The starting design was a nanobody with no settled place on its target, a four helix bundle protein from Bacteroidota: the modelling could not say with confidence how the two fitted together. All the structures and changes in binding that we will look at were computed, not measured.

The target's sequence: MKIDRPYEQLPVWKNLMEFVKMIYMVTSTFPPDEKEGITRKLRNSVTDIPVFIASGVSSRISIDSKPFLQQASSALMQTETLLLISMHLSIIQASEFESFQNQILVLNDELQQLIIRIDRKFN

The starting nanobody: QVQLQESGGGLVQAGGSLRLSCAASGTITSTYDMGWYRQAPGKEREFVAAILYTGLTLYADSVKGRFTISRDNAKNTVYLQMNSLKPEDTAVYYCAVDVYNKRTREWTRYWGQGTQVTVSS

In silico complex, binder last:
Amino acid sequence: MKIDRPYEQLPVWKNLMEFVKMIYMVTSTFPPDEKEGITRKLRNSVTDIPVFIASGVSSRISIDSKPFLQQASSALMQTETLLLISMHLSIIQASEFESFQNQILVLNDELQQLIIRIDRKFN
Amino acid sequence: QVQLQESGGGLVQAGGSLRLSCAASGTITSTYDMGWYRQAPGKEREFVAAILYTGLTLYADSVKGRFTISRDNAKNTVYLQMNSLKPEDTAVYYCAVDVYNKRTREWTRYWGQGTQVTVSS
Repeated sequence: MKIDRPYEQLPVWKNLMEFVKMIYMVTSTFPPDEKEGITRKLRNSVTDIPVFIASGVSSRISIDSKPFLQQASSALMQTETLLLISMHLSIIQASEFESFQNQILVLNDELQQLIIRIDRKFN
Repeated sequence: QVQLQESGGGLVQAGGSLRLSCAASGTITSTYDMGWYRQAPGKEREFVAAILYTGLTLYADSVKGRFTISRDNAKNTVYLQMNSLKPEDTAVYYCAVDVYNKRTREWTRYWGQGTQVTVSS
């Protein structure tokens, strides 16, 4: 029986789970020589995002949640950077990068809104 | 505009419990967070607890594990269950509502009038 955690109800969580799936799908087509290279780095960075959110948003949020959410934002930017590198290496097309970047903009906005809401309570 | 009315304050012995209520009325047309703040004599108003529009809860470290915030969306009412009260919890408790206006991208905070909580030793 699955237990539903509070962070699973966040709009950012649902969008992020789809984004993680899409990164795994696109990296499955990456050159085999990159298995221990950019494929691994992308999968590590993209999976860190929800792990940091879960660490910061358990059953209760506190001011201590903010550093974890900031780490999630950093991991999201690392993912974007690795996708940009993949485009410059011609591993993905510019249209693919632009699609991912648009999704990252939405995810980052949702994450920043959560950080802002926490800040407003304590300040 | 939003109007807030707190109730449930009073005098209680240390170790006791109180339940505060805050009813919101007026025009609330978007997502909003509800919460409690407190101000002891000679101190700045400080955050106590909040419940976000998503249902997620936040607590100040000083009340964690002792206070529980909950919400009745049908009544636009937030509750603060305060258990294991200490003299340090003595303060005026204020209800607050944070409303985000998507059109103007502005946050507005509305305050209640406050309710006194006094915890005797």

Residues are numbered sequentially along each chain, not by an antibody scheme. Every mutation was made in the nanobody, and each variant was built on and compared with the working design, the best up to that point.

## Variant 1: E106→K

We begin in CDR3, where E106→K reversed a charge. Without a reliable pose, the glutamate had no known partners. Predicted binding stayed about the same. The lysine found no lasting contact with the target, which may explain the indifference, and it was not kept.

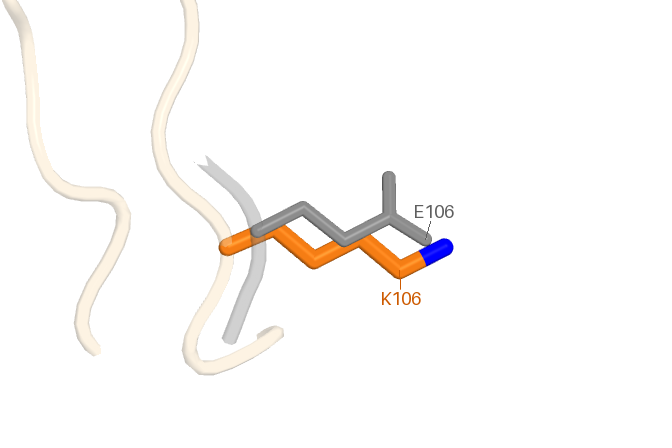
E106→K, with the old side chain gray and the new one orange; target residues, blue in these close-ups, are too distant to appear here. Only one of the repeated predictions is pictured each time, with dashes for its possible hydrogen bonds; the text counts only contacts that most of the models share.

## Variant 2: T31→N

In CDR1, T31→N exchanged one small polar residue, its contacts also unknown, for another. This left predicted binding essentially unchanged. The asparagine did not engage the target steadily, and the starting sequence remained the working design.

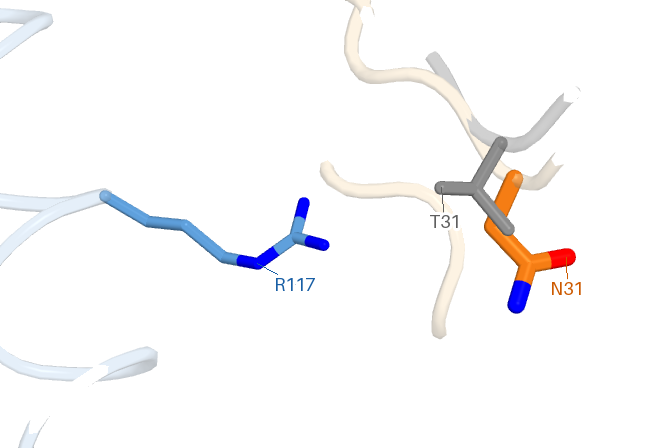
T31→N, shown with target R117.

## Variant 3: T57→S

T57→S removed a methyl group from a CDR2 residue with no established partners. The mutation was predicted neither to strengthen nor to weaken binding appreciably. The serine's backbone hydrogen-bonded to the backbone of target I61, an interaction that does not require a serine side chain. It was set aside.

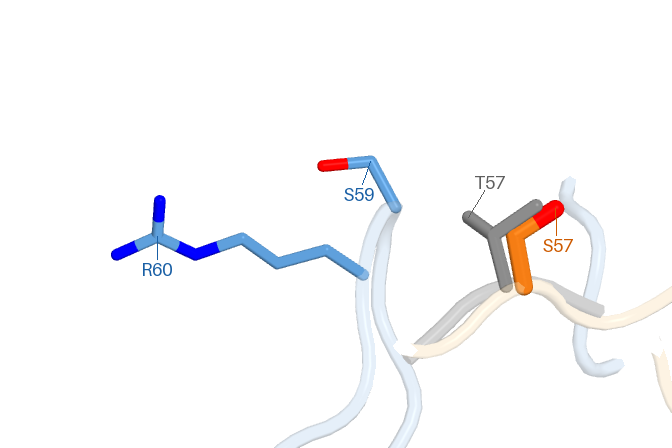
T57→S, shown with target S59 and R60.

## Variant 4: T31→N/T54→M

Next, T31→N/T54→M paired the CDR1 asparagine with a longer, nonpolar side chain in CDR2. Neither threonine had contacts we could trust. Together they were predicted to strengthen binding, and both entered the working design.

M54 lay against L10 and P11 in a target loop, while N31 again had no steady partner. Since T31→N alone had made little difference, methionine's hydrophobic contact is the likelier cause, although it was never tried alone.

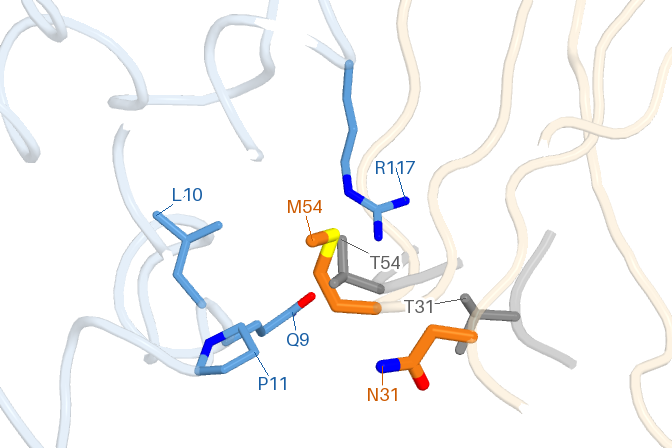
T31→N/T54→M, shown with target Q9, L10, P11 and R117.

## Variant 5: D33→A

D33→A cut back a CDR1 aspartate that formed salt bridges with target R117 and K121 and rested against the lysine. It was predicted to weaken binding greatly, and the nanobody could no longer be placed reliably. Alanine presumably left those positive charges without a partner. D33 stayed.

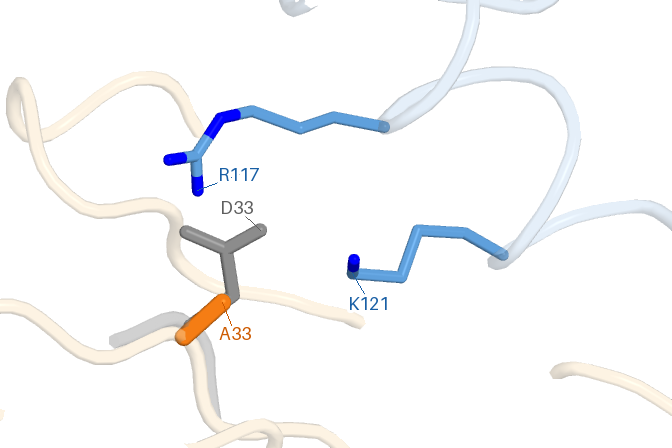
D33→A, laid onto the earlier design's pose, with target R117 and K121.

## Variant 6: D98→Q

In CDR3, D98→Q put a neutral amide in place of an aspartate that was salt-bridged to target R120 and K121. Predicted binding weakened sharply, and no dependable pose emerged. Glutamine can hydrogen-bond, but that apparently could not replace a negative charge beside this basic helix.

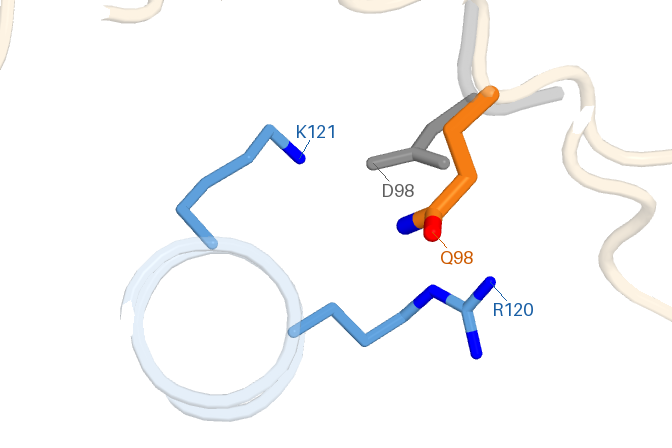
D98→Q, laid onto the earlier design's pose, with target R120 and K121.

## Variant 7: D98→Y

D98→Y replaced the same partner of target R120 and K121 with an aromatic ring. This too was predicted to weaken binding severely, leaving the placement uncertain. The two quite different replacements were both uncharged, which suggests that charge mattered, though both were also bulkier. The working design kept D98.

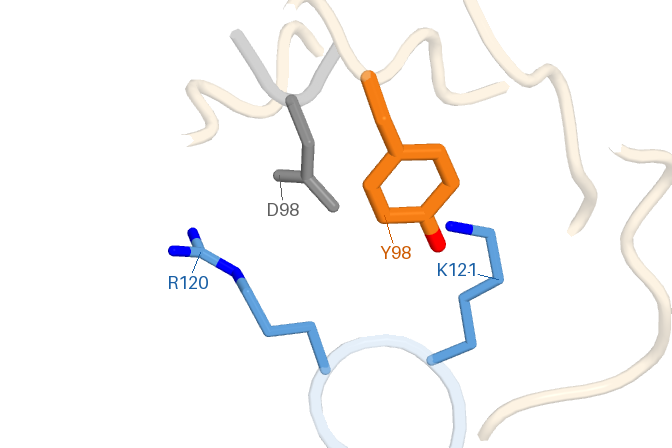
D98→Y, shown with target R120 and K121.

## Variant 8: T57→P

Back in CDR2, T57→P changed a threonine that only grazed target R60 and I61. It was predicted to strengthen binding greatly and was carried forward.

The proline itself merely brushed target I61. Nearby, binder L56 gained contact with target Q9, while binder M54 lost target L10 and binder L58 lost target I118. These shifts hardly explain so large a gain. Proline may have stiffened the loop in a useful shape, something serine would not have done.

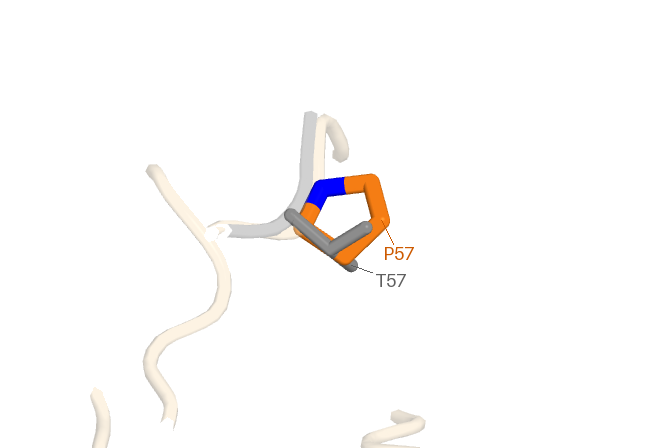
T57→P, with no target residue near enough to be drawn.

## Variant 9: Y53→F/Y100→L

Y53→F/Y100→L altered two tyrosines: Y53 in CDR2 lay against target P11 and R117, and Y100 in CDR3 against target Q113. The pair was predicted to weaken binding by a wide margin and was dropped.

F53 kept the same partners, but L100 scarcely reached Q113, and a new salt bridge from binder R105 to target D109 did not compensate. Losing either the ring at 100 or the hydroxyl at 53 could be responsible; we cannot separate them.

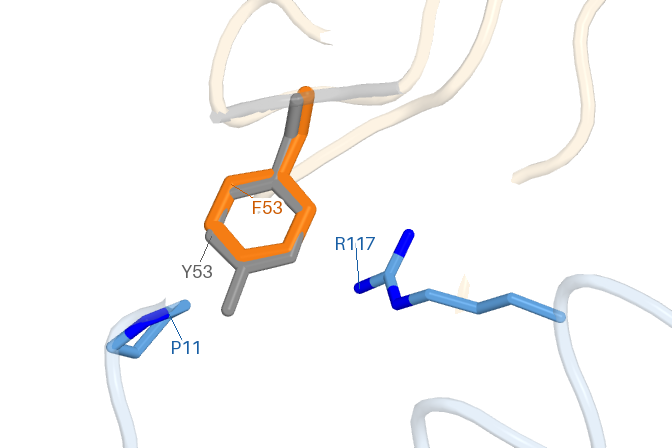
Y53→F, shown with target P11 and R117.

## Variant 10: L56→I

L56→I moved the branch point of a CDR2 side chain nestled among target P6, Q9, L10 and I61. Binding was predicted to be much weaker, so leucine stayed.

Isoleucine no longer reached P6. Binder L52 also lost target I61, and binder Y53 lost target P11. Branching next to the backbone probably disturbed the fit of the surrounding loop, even though the side chain was just as greasy.

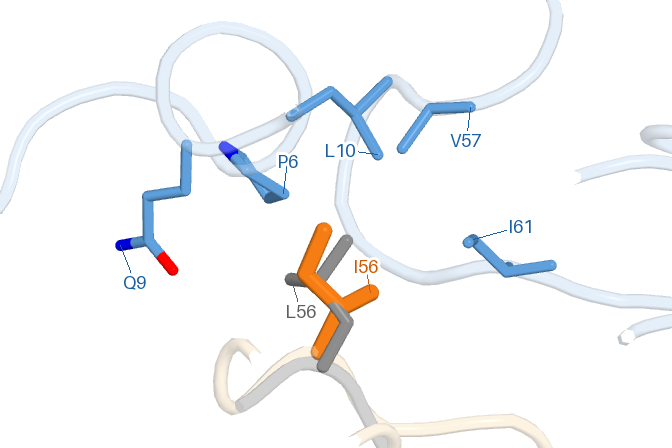
L56→I, shown with target P6, Q9, L10, V57 and I61.

## Variant 11: D33→Y

D33→Y put a large aromatic residue where aspartate had paired with target R117 and K121. The prediction was a steep loss of binding, with no trustworthy pose. A big neutral side chain thus fared like a small one, pointing to the missing charge as the likely cause.

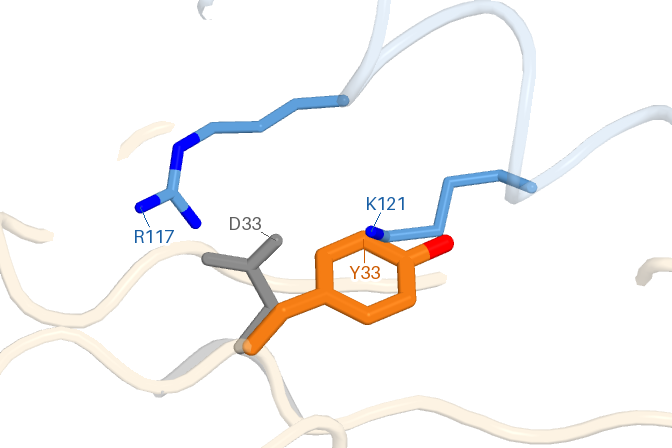
D33→Y, laid onto the earlier design's pose, with target R117 and K121.

## Variant 12: L52→F

L52→F enlarged a CDR2 leucine that touched target I61. It was predicted to weaken binding and was not adopted.

Phenylalanine reached target R117 and I118 as well as I61, while binder K64 lost contact with target R60. The ring may have crowded the interface and shifted the nanobody. Notice that touching more of the target need not mean fitting it better.

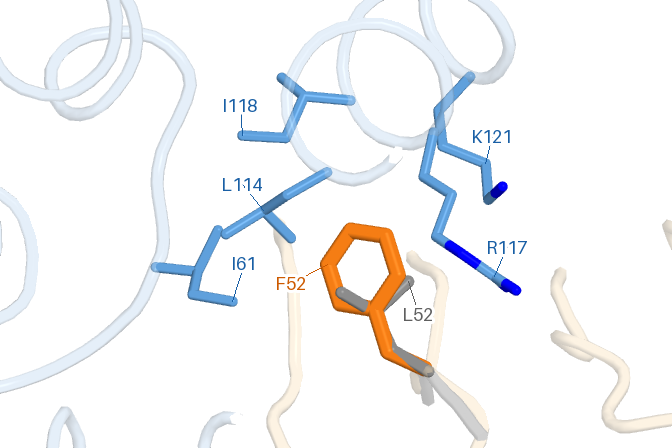
L52→F, shown with target I61, L114, R117, I118 and K121.

## Variant 13: W107→L

W107→L shrank a CDR3 tryptophan that lay across target I116, R117 and R120. This was predicted to strengthen binding, and it joined the working design.

Leucine kept those partners. Binder D33 gained packing against target R117 and binder R105 formed a salt bridge with target D109, although binder D98 lost its bridge to target R120. The smaller side chain perhaps let its neighbours settle more comfortably along the helix.

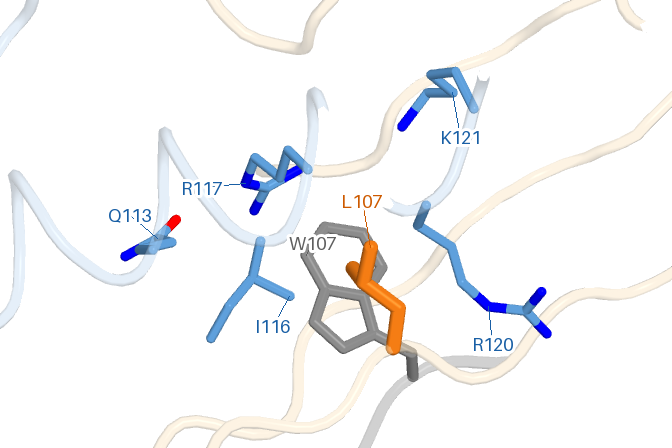
W107→L, shown with target Q113, I116, R117, R120 and K121.

## Variant 14: D33→S

D33→S offered a hydroxyl in place of the carboxylate that sat against target R117 and K121 and formed salt bridges with them. Predicted binding weakened drastically, and the pose became uncertain. Taken with alanine and tyrosine, this suggests that polarity was not enough and the position needed its charge. D33 was retained.

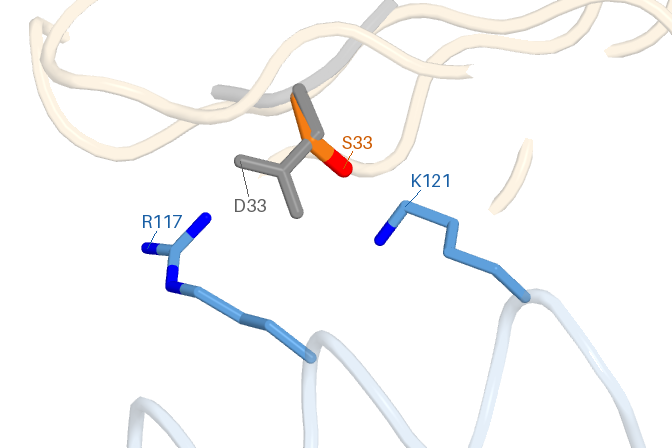
D33→S, laid onto the earlier design's pose, with target R117 and K121.

## Variant 15: L56→R/R105→H

L56→R/R105→H changed the CDR2 leucine touching target P6, Q9 and I61, along with the CDR3 arginine paired with target D109. The combination was predicted to weaken binding greatly and was discarded.

No reliable pose remained. Arginine may have suited the largely nonpolar patch poorly, and mostly neutral histidine may have given up the salt bridge, but neither mutation was tested alone.

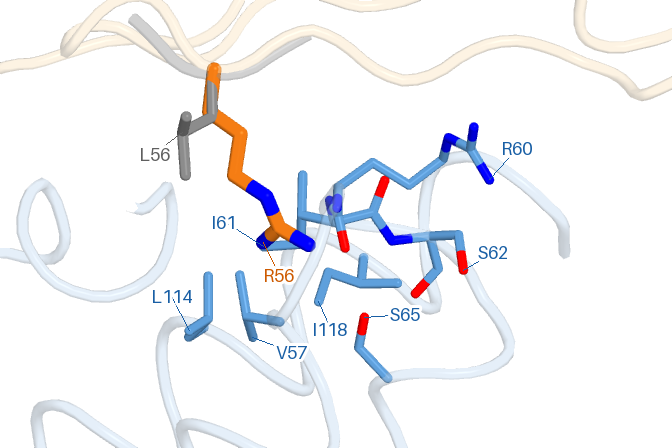
L56→R, laid onto the earlier design's pose, with target V57, R60, I61, S62, S65, L114 and I118.

## What this target wants

The best design overall was variant 13, carrying T31→N/T54→M/T57→P/W107→L. It was predicted to bind far more strongly than the start, and its interface was modelled with confidence.

Its sequence: QVQLQESGGGLVQAGGSLRLSCAASGTITSNYDMGWYRQAPGKEREFVAAILYMGLPLYADSVKGRFTISRDNAKNTVYLQMNSLKPEDTAVYYCAVDVYNKRTRELTRYWGQGTQVTVSS

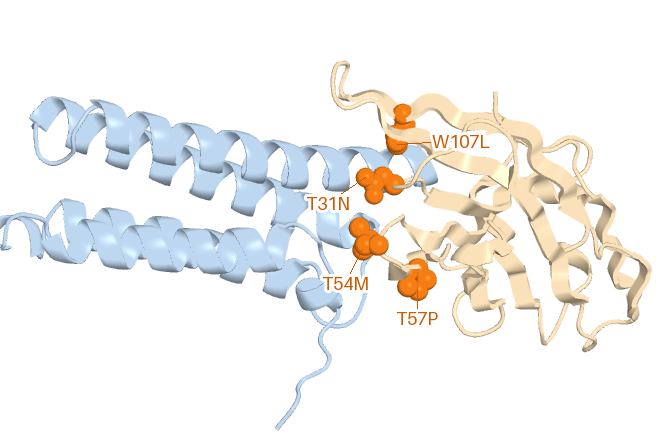
The whole final complex, with the target pale blue, the binder pale orange and the side chains that differ from the start as orange spheres.

So what did the predictions favor? First, they favored negative charge facing the target's basic helix: binder D33 against R117 and K121, and binder D98 against K121. Along that helix, binder Y100 met Q113 and R117, binder R105 paired with D109, and leucine suited binder position 107 better than tryptophan. The nanobody's framework took part too, with Y37 and F47 against target K121.

Second, they favored a closely fitted, largely hydrophobic CDR2. That meant leucines at 52 and 56 against target I61, Y53 and M54 against target P11, and proline at 57, probably for loop shape.

They argued against neutral replacements for either aspartate, an aromatic ring at 52, isoleucine at 56, and the pairs Y53→F/Y100→L and L56→R/R105→H. On this target, the predictions rewarded matching charge and shape over adding bulk.